The surface this binder covered was a largely hydrophobic patch, edged with charged residues, where a helix meets several strands and loops of an Activator of Hsp90 ATPase homologue 1/2-like C-terminal domain-containing protein. All structures and effects on binding here were computed, and none was tested experimentally.

Target sequence: MNRQENNTTAISDQEVVSVRVVNAPKELAFKAWTDPQHLQLWWGPKGFTNTFHEFDLKPGGNWRFTMHGPDGTDYPNHSVFVEILKPERLVFDHISGHVFRVTATFEEESPNKTKVTFRMFFESLQDFERSKKYVIEGNEQNFDKLEAELKRMREL

Starting binder: SDEIEEFKEELKEIKEAAEEYYEEYGPYMPPNTREFFKEMIEIMDEFENMDFSGDELEIIKSMLEPALEELMMMILMMMLFFDMPAAAQ

A model of the two together, with the target as the first chain:
């Protein structure tokens, strides 16, 4: 609850924007988002794990995976990549269940610090309004997992 | 106080969301998850209607926070990603 105030500015155009400065060079942060061996380990809120079925990193390529909740519930997911501008931007559309577009951007703050902006755009106003406050907390948990993965990557 | 009222408003909001998803998706939840939703709805309803002090508020928040966080993330994942289970198709 308290973390929500520190990290997100809700934008009135049906977007939730979450920002974190992570302790990694830009190229490493981008790799964490684009290498399935890393992405599958941190994607999703606390307690969620993943099984990737397809990860075709190109415009129009499929990203098919199952998220596993800590309670045993499975969430089949299908997204389609829209844009990959290495190492600065990744865009994909989540098209299974409720539709939203993710834009992730990576801006160098210093040689070993990267500002990661995680932008979620919802086509449905109803989906946006119902989910926005929960999304804020979920994205914070996801960023915590990203930071843990980046720390592991730096130690390899 | 204003903090107690804000907390109860938050509980009511989460409870109502949980009730909606429990009714709609309950048959597709694992049994332990279905019971967790039911128990959390009952607990939130109880505290929404309880009189307590500001000192008690911090204890209650600390006690409930981990379970509320888990519930909220389950609701979020259902809001964003839940589709008909493969067994139902």
């Amino acid at each position: 609850m308290n973390r929500q105030e520190n990290n997100t500015t809700a934008i009135s155009d049906q977007e939730v924007v979450s920002v974190r400065v992570v302790n990694a060079p830009k190229e490493l942060a981008f790799k964490a988002w684009t290498d399935p061996q890393h992405l599958q380990l941190w994607w999703g809120p606390k307690g969620f794990t993943n099984t990737f079925h397809e990860f075709d990193l190109k415009p129009g390529g499929n990203w098919r995976f199952t998220m596993h909740g800590p309670d045993g519930t499975d969430y089949p997911n299908h997204s389609v990549f829209v844009e990959i501008l290495k190492p600065e931007r990744l865009v994909f559309d989540h098209i299974s269940g409720h539709v939203f577009r993710v834009t992730a951007t990576f801006e160098e703050e210093s040689p070993n610090k990267t500002k990661v902006t995680f932008r979620m755009f919802f086509e449905s106003l109803q989906d946006f309004e119902r989910s926005k406050k929960y999304v804020i907390e979920g994205n914070e948990q996801n960023f915590d997992k990203l930071e843990a993965e980046l720390k592991r990557m730096r130690e390899l | 106080s204003d903090e107690i009222e804000e907390f109860k408003e938050e509980l009511k909001e989460i409870k109502e969301a949980a009730e909606e998803y429990y009714e709609e998706y309950g048959p597709y939840m694992p049994p332990n998850t279905r019971e967790f939703f039911k128990e959390m709805i009952e607990i939130m309803d109880e505290f929404e209607n309880m009189d307590f002090s500001g000192d008690e508020l911090e204890i209650i928040k600390s006690m409930l926070e981990p379970a509320l966080e888990e519930l909220m993330m389950m609701i979020l994942m259902m809001m964003l990603f839940f589709d008909m289970p493969a067994a139902a198709q």

The 89-residue binder laid its third helix across the patch, while its first helix reached target R130 and K133. Each round mutated the best design so far, which I'll call the template.

The L76->I variant's predicted grip was looser than the starting design's. In the third helix, leucine had rested against target Y134 and V135, whereas isoleucine kept only Y134. Branching closer to the backbone may have made it a poorer fit, and L76 stayed.

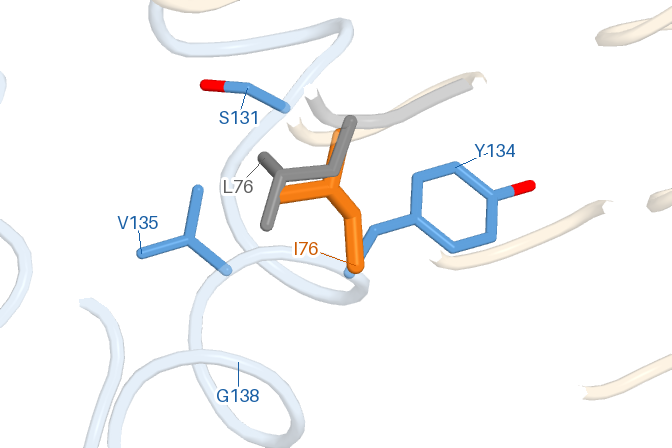
L76->I near target S131, Y134, V135 and G138, with the old side chain gray, the new one orange and target residues blue. Dashes in these pictures mark polar contacts in a single prediction; some don't hold up in repeat predictions, and the text doesn't count them.

In the model, M72->L + M77->Q left the binder far worse at binding. Both sat in the third helix, where M72 had touched target Y134 and M77 had nestled among target P45, F48, M67 and Y75. The variant could not be placed reliably, so its contacts were unknown. I suspect the polar glutamine in greasy surroundings, but neither mutation was tried alone, and both were dropped.

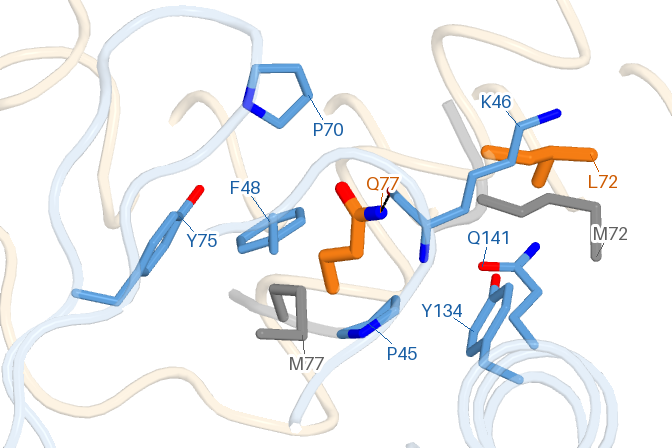
M72->L + M77->Q with target P45, K46, F48, P70, Y75, Y134 and Q141.

With M74->H, the complex was predicted to form about as readily as the template's. Either side chain leaned from the third helix onto target D71. Binder I75 picked up target Y134, and binder D83 hydrogen-bonded to the backbone of target G97, but without net benefit, so M74 remained.

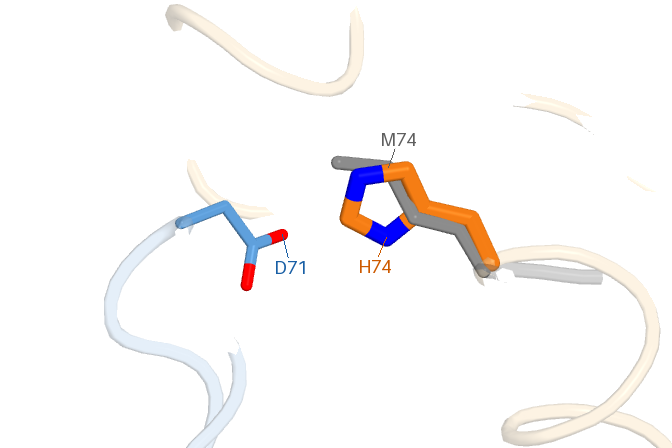
M74->H beside target D71.

The computed affinity with Y21->H roughly equaled the template's. This first-helix tyrosine had lain against target R130 and hydrogen-bonded to it, while the shorter histidine made no lasting contact. Binder E20 also lost its salt bridge to R130, and binder M78 gained contact with target Y75. Those polar links seemed dispensable, though Y21 was kept.

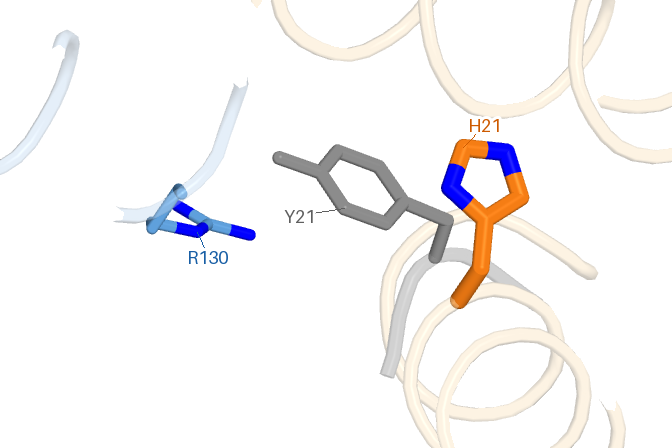
Y21->H near target R130.

For M73->I, the model expected binding to rise. The third-helix methionine had touched target P45, E137, G138 and Q141. Isoleucine kept all but G138, and binder I75 settled against target Y134. A compact, less flexible side chain may have seated the helix better, and this became the template.

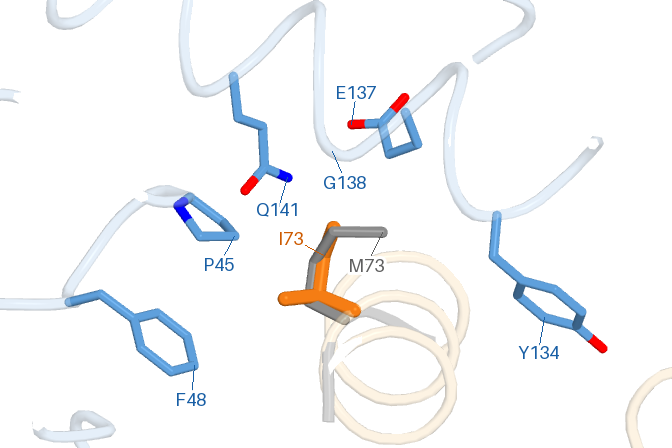
M73->I among target P45, F48, Y134, E137, G138 and Q141.

The I75->W variant's modeled grip was looser than before. Tryptophan met target Y134 from the third helix, as isoleucine had, but the first helix lost its salt bridges from E13 to target K133 and E20 to target R130, plus Y21's hydrogen bond. New contacts, including a bridge from binder E24 to R130, evidently did not compensate. The bulky ring probably shifted the binder's seating, and I75 stayed.

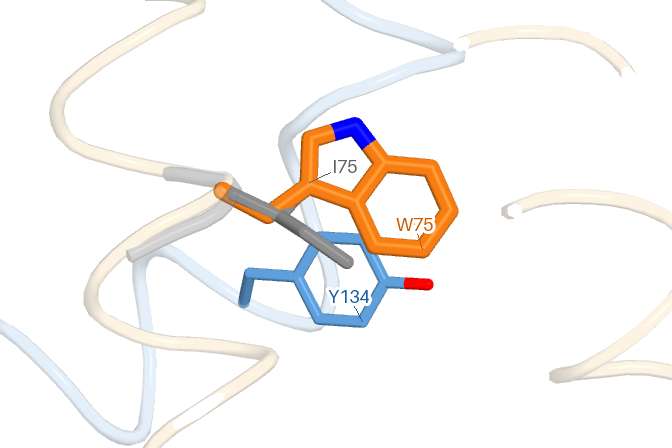
I75->W against target Y134.

In the model, E10->L left the binder no better or worse at binding. Neither side chain at this first-helix position held a steady contact with the target, which likely explained the indifference. The template was unchanged.

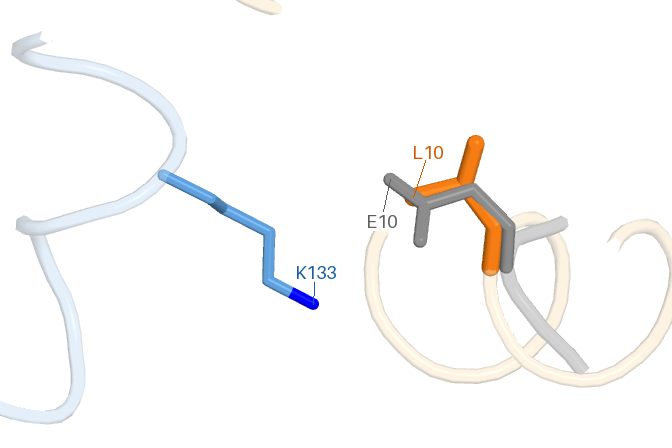
E10->L near target K133.

With M78->Y, the complex was predicted to form far more readily. The third-helix methionine had grazed target Y75, and tyrosine only brushed target D71, T73 and Y75. Elsewhere, binder M72 gained target K133, L80 traded target F100 for H98 and S131, and M77 lost target P45. The ring's light contacts hardly explained so large a gain, though it may have resettled the helix. Y78 joined the template.

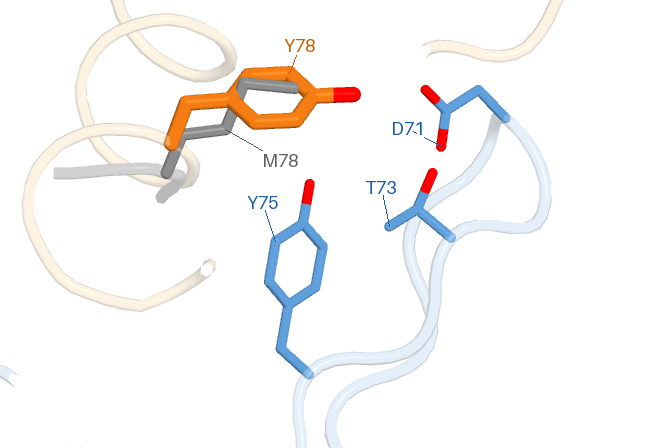
M78->Y beside target D71, T73 and Y75.

The predicted affinity with E10->D + E69->K exceeded the template's. In the first helix, aspartate turned a glancing contact with target K133 into a salt bridge. In the third, E69 had sat against the like-charged target E137, and lysine kept the contact without the repulsion. Both made electrostatic sense, but their shares could not be separated, and they were carried forward together.

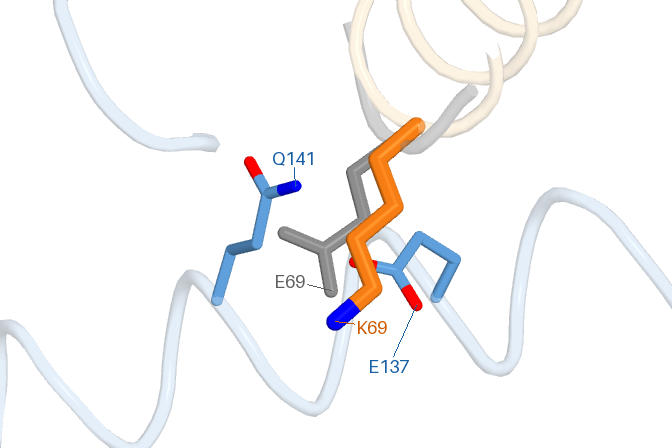
E69->K near target E137 and Q141.

For M79->R, the model expected binding to fall. This third-helix methionine had lain along target R130, S131 and Y134. Arginine preserved the backbone hydrogen bond to target H98 and added one to R130's backbone, but lost S131 and Y134 and brought a positive charge next to R130. Repulsion and poorer packing plausibly outweighed the new bond, so M79 stayed.

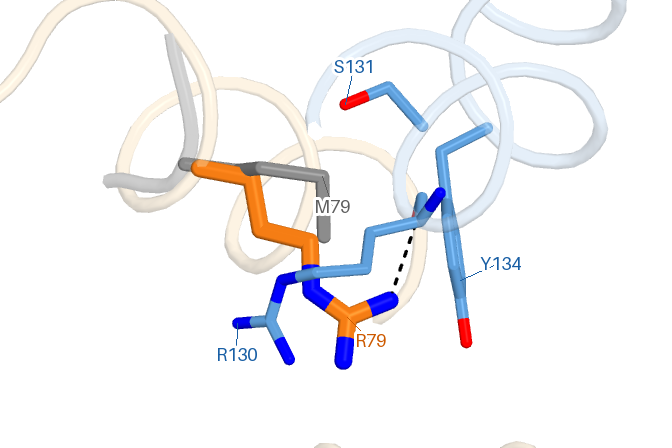
M79->R with target R130, S131 and Y134.

L76->I, tried on the updated template, again gave a looser predicted grip. This time isoleucine kept target Y134 and V135 and added S131, so losing V135 could not explain both results. Binder K69 gained a salt bridge to target E137, among other additions, but D10 and M72 lost target K133 and M79 lost Y134. The shape of isoleucine seemed the likelier problem, and leucine was retained.

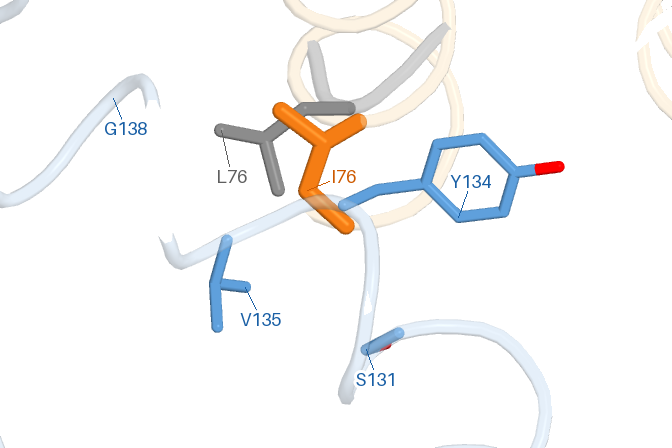
L76->I among target S131, Y134, V135 and G138.

In the model, P30->K left binding about where it was. The loop proline had touched target D71, and lysine touched both D71 and target G72 without forming a salt bridge. Binder L80 gained a backbone hydrogen bond to target H98, to no clear advantage, and P30 stayed.

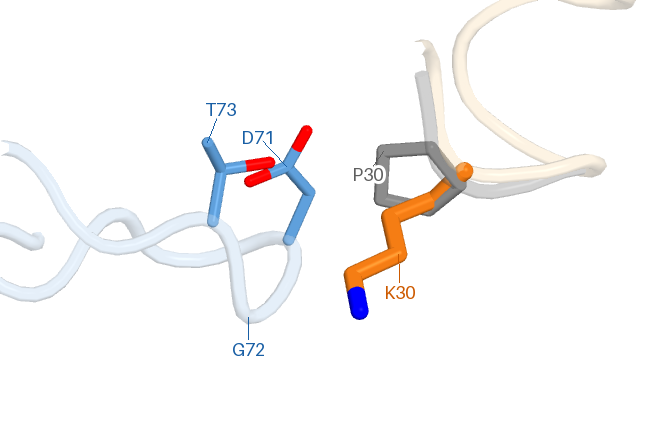
P30->K beside target D71, G72 and T73.

With Y22->L, the complex was expected to form about as readily as before. Neither residue engaged the target steadily from this spot in the first helix, so there was probably little to gain or lose. Y22 remained.

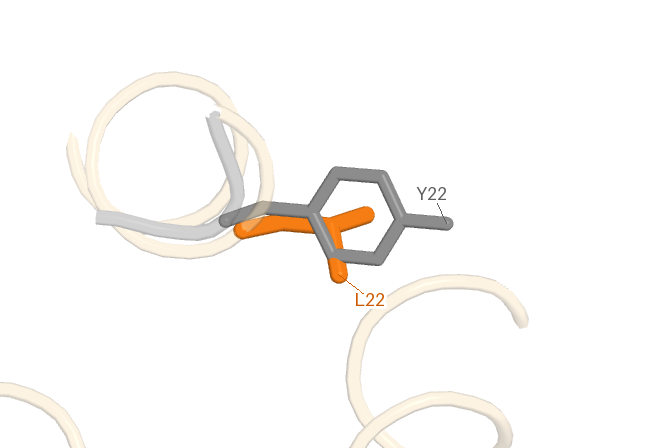
Y22->L, with no target residue close enough to draw.

The computed affinity with M50->A about matched the template's. This loop position lay away from the interface with either side chain, and the mutation was not kept.

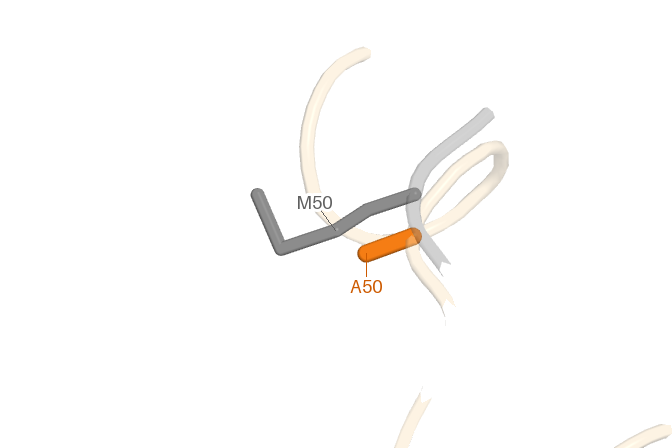
M50->A, with no target residue near enough to show.

For D10->P + T33->D, the model expected binding to fall. Proline, which also tends to disrupt helices, removed the first helix's salt bridge to target K133. In the second helix, aspartate replaced threonine's hydrogen bond to target D71 with a like-charge encounter, and binder P30 lost D71 too. Either mutation could have been responsible, and both were discarded.

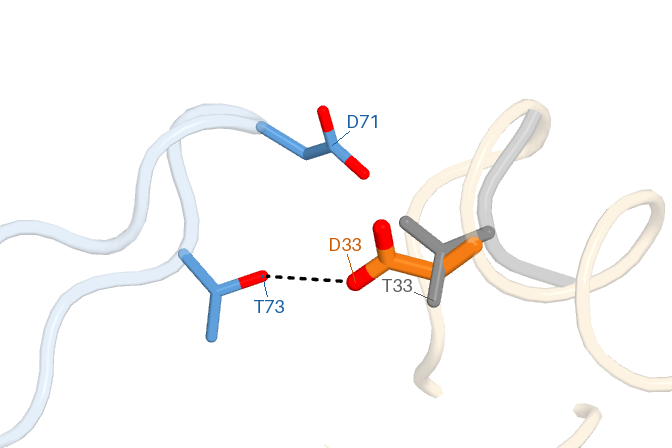
T33->D near target D71 and T73.

The best design overall carried E10->D + E69->K + M73->I + M78->Y. It had a confidently modeled interface and was predicted to bind far better than the start.

Final binder: SDEIEEFKEDLKEIKEAAEEYYEEYGPYMPPNTREFFKEMIEIMDEFENMDFSGDELEIIKSMLEPALKELMIMILMYMLFFDMPAAAQ

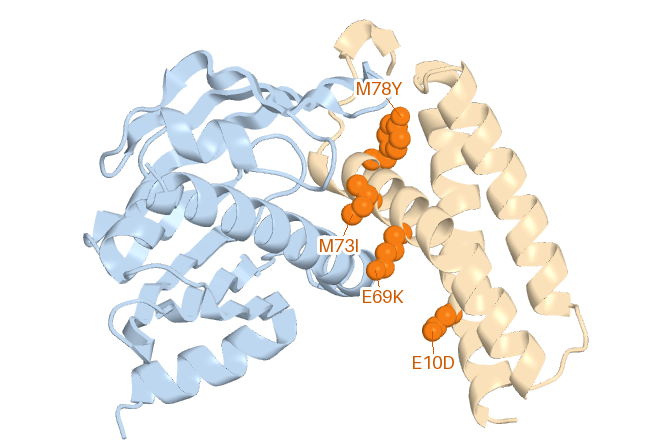
The whole final complex, with the target pale blue, the binder pale orange and side chains that differ from the start as orange spheres.

Overall, the predictions favored a hydrophobic third helix with closely fitted side chains. That meant isoleucine at binder 73 by target P45 and F48, leucine at 76 and the moderately sized I75 on target Y134, methionine at 79 along target R130 and S131, and tyrosine at 78 near target Y75. Binder M72 and M77, changed only together, and the untested L80, F81 and F82 completed the modeled core, with M77 and F81 covering target M67 and Y75.

Around the rim, the predictions favored complementary polar groups, with the caveat that these were mutated in pairs: an acid at binder 10 facing target K133, lysine at 69 facing target E137, and a neutral hydrogen-bonding residue at 33 facing target D71. The tested swaps at binder 21, 22, 30, 50 and 74 mattered little. The model argued against tryptophan at 75, isoleucine at 76 and arginine at 79, and less certainly against a polar residue at 77, proline at 10 or an acid at 33.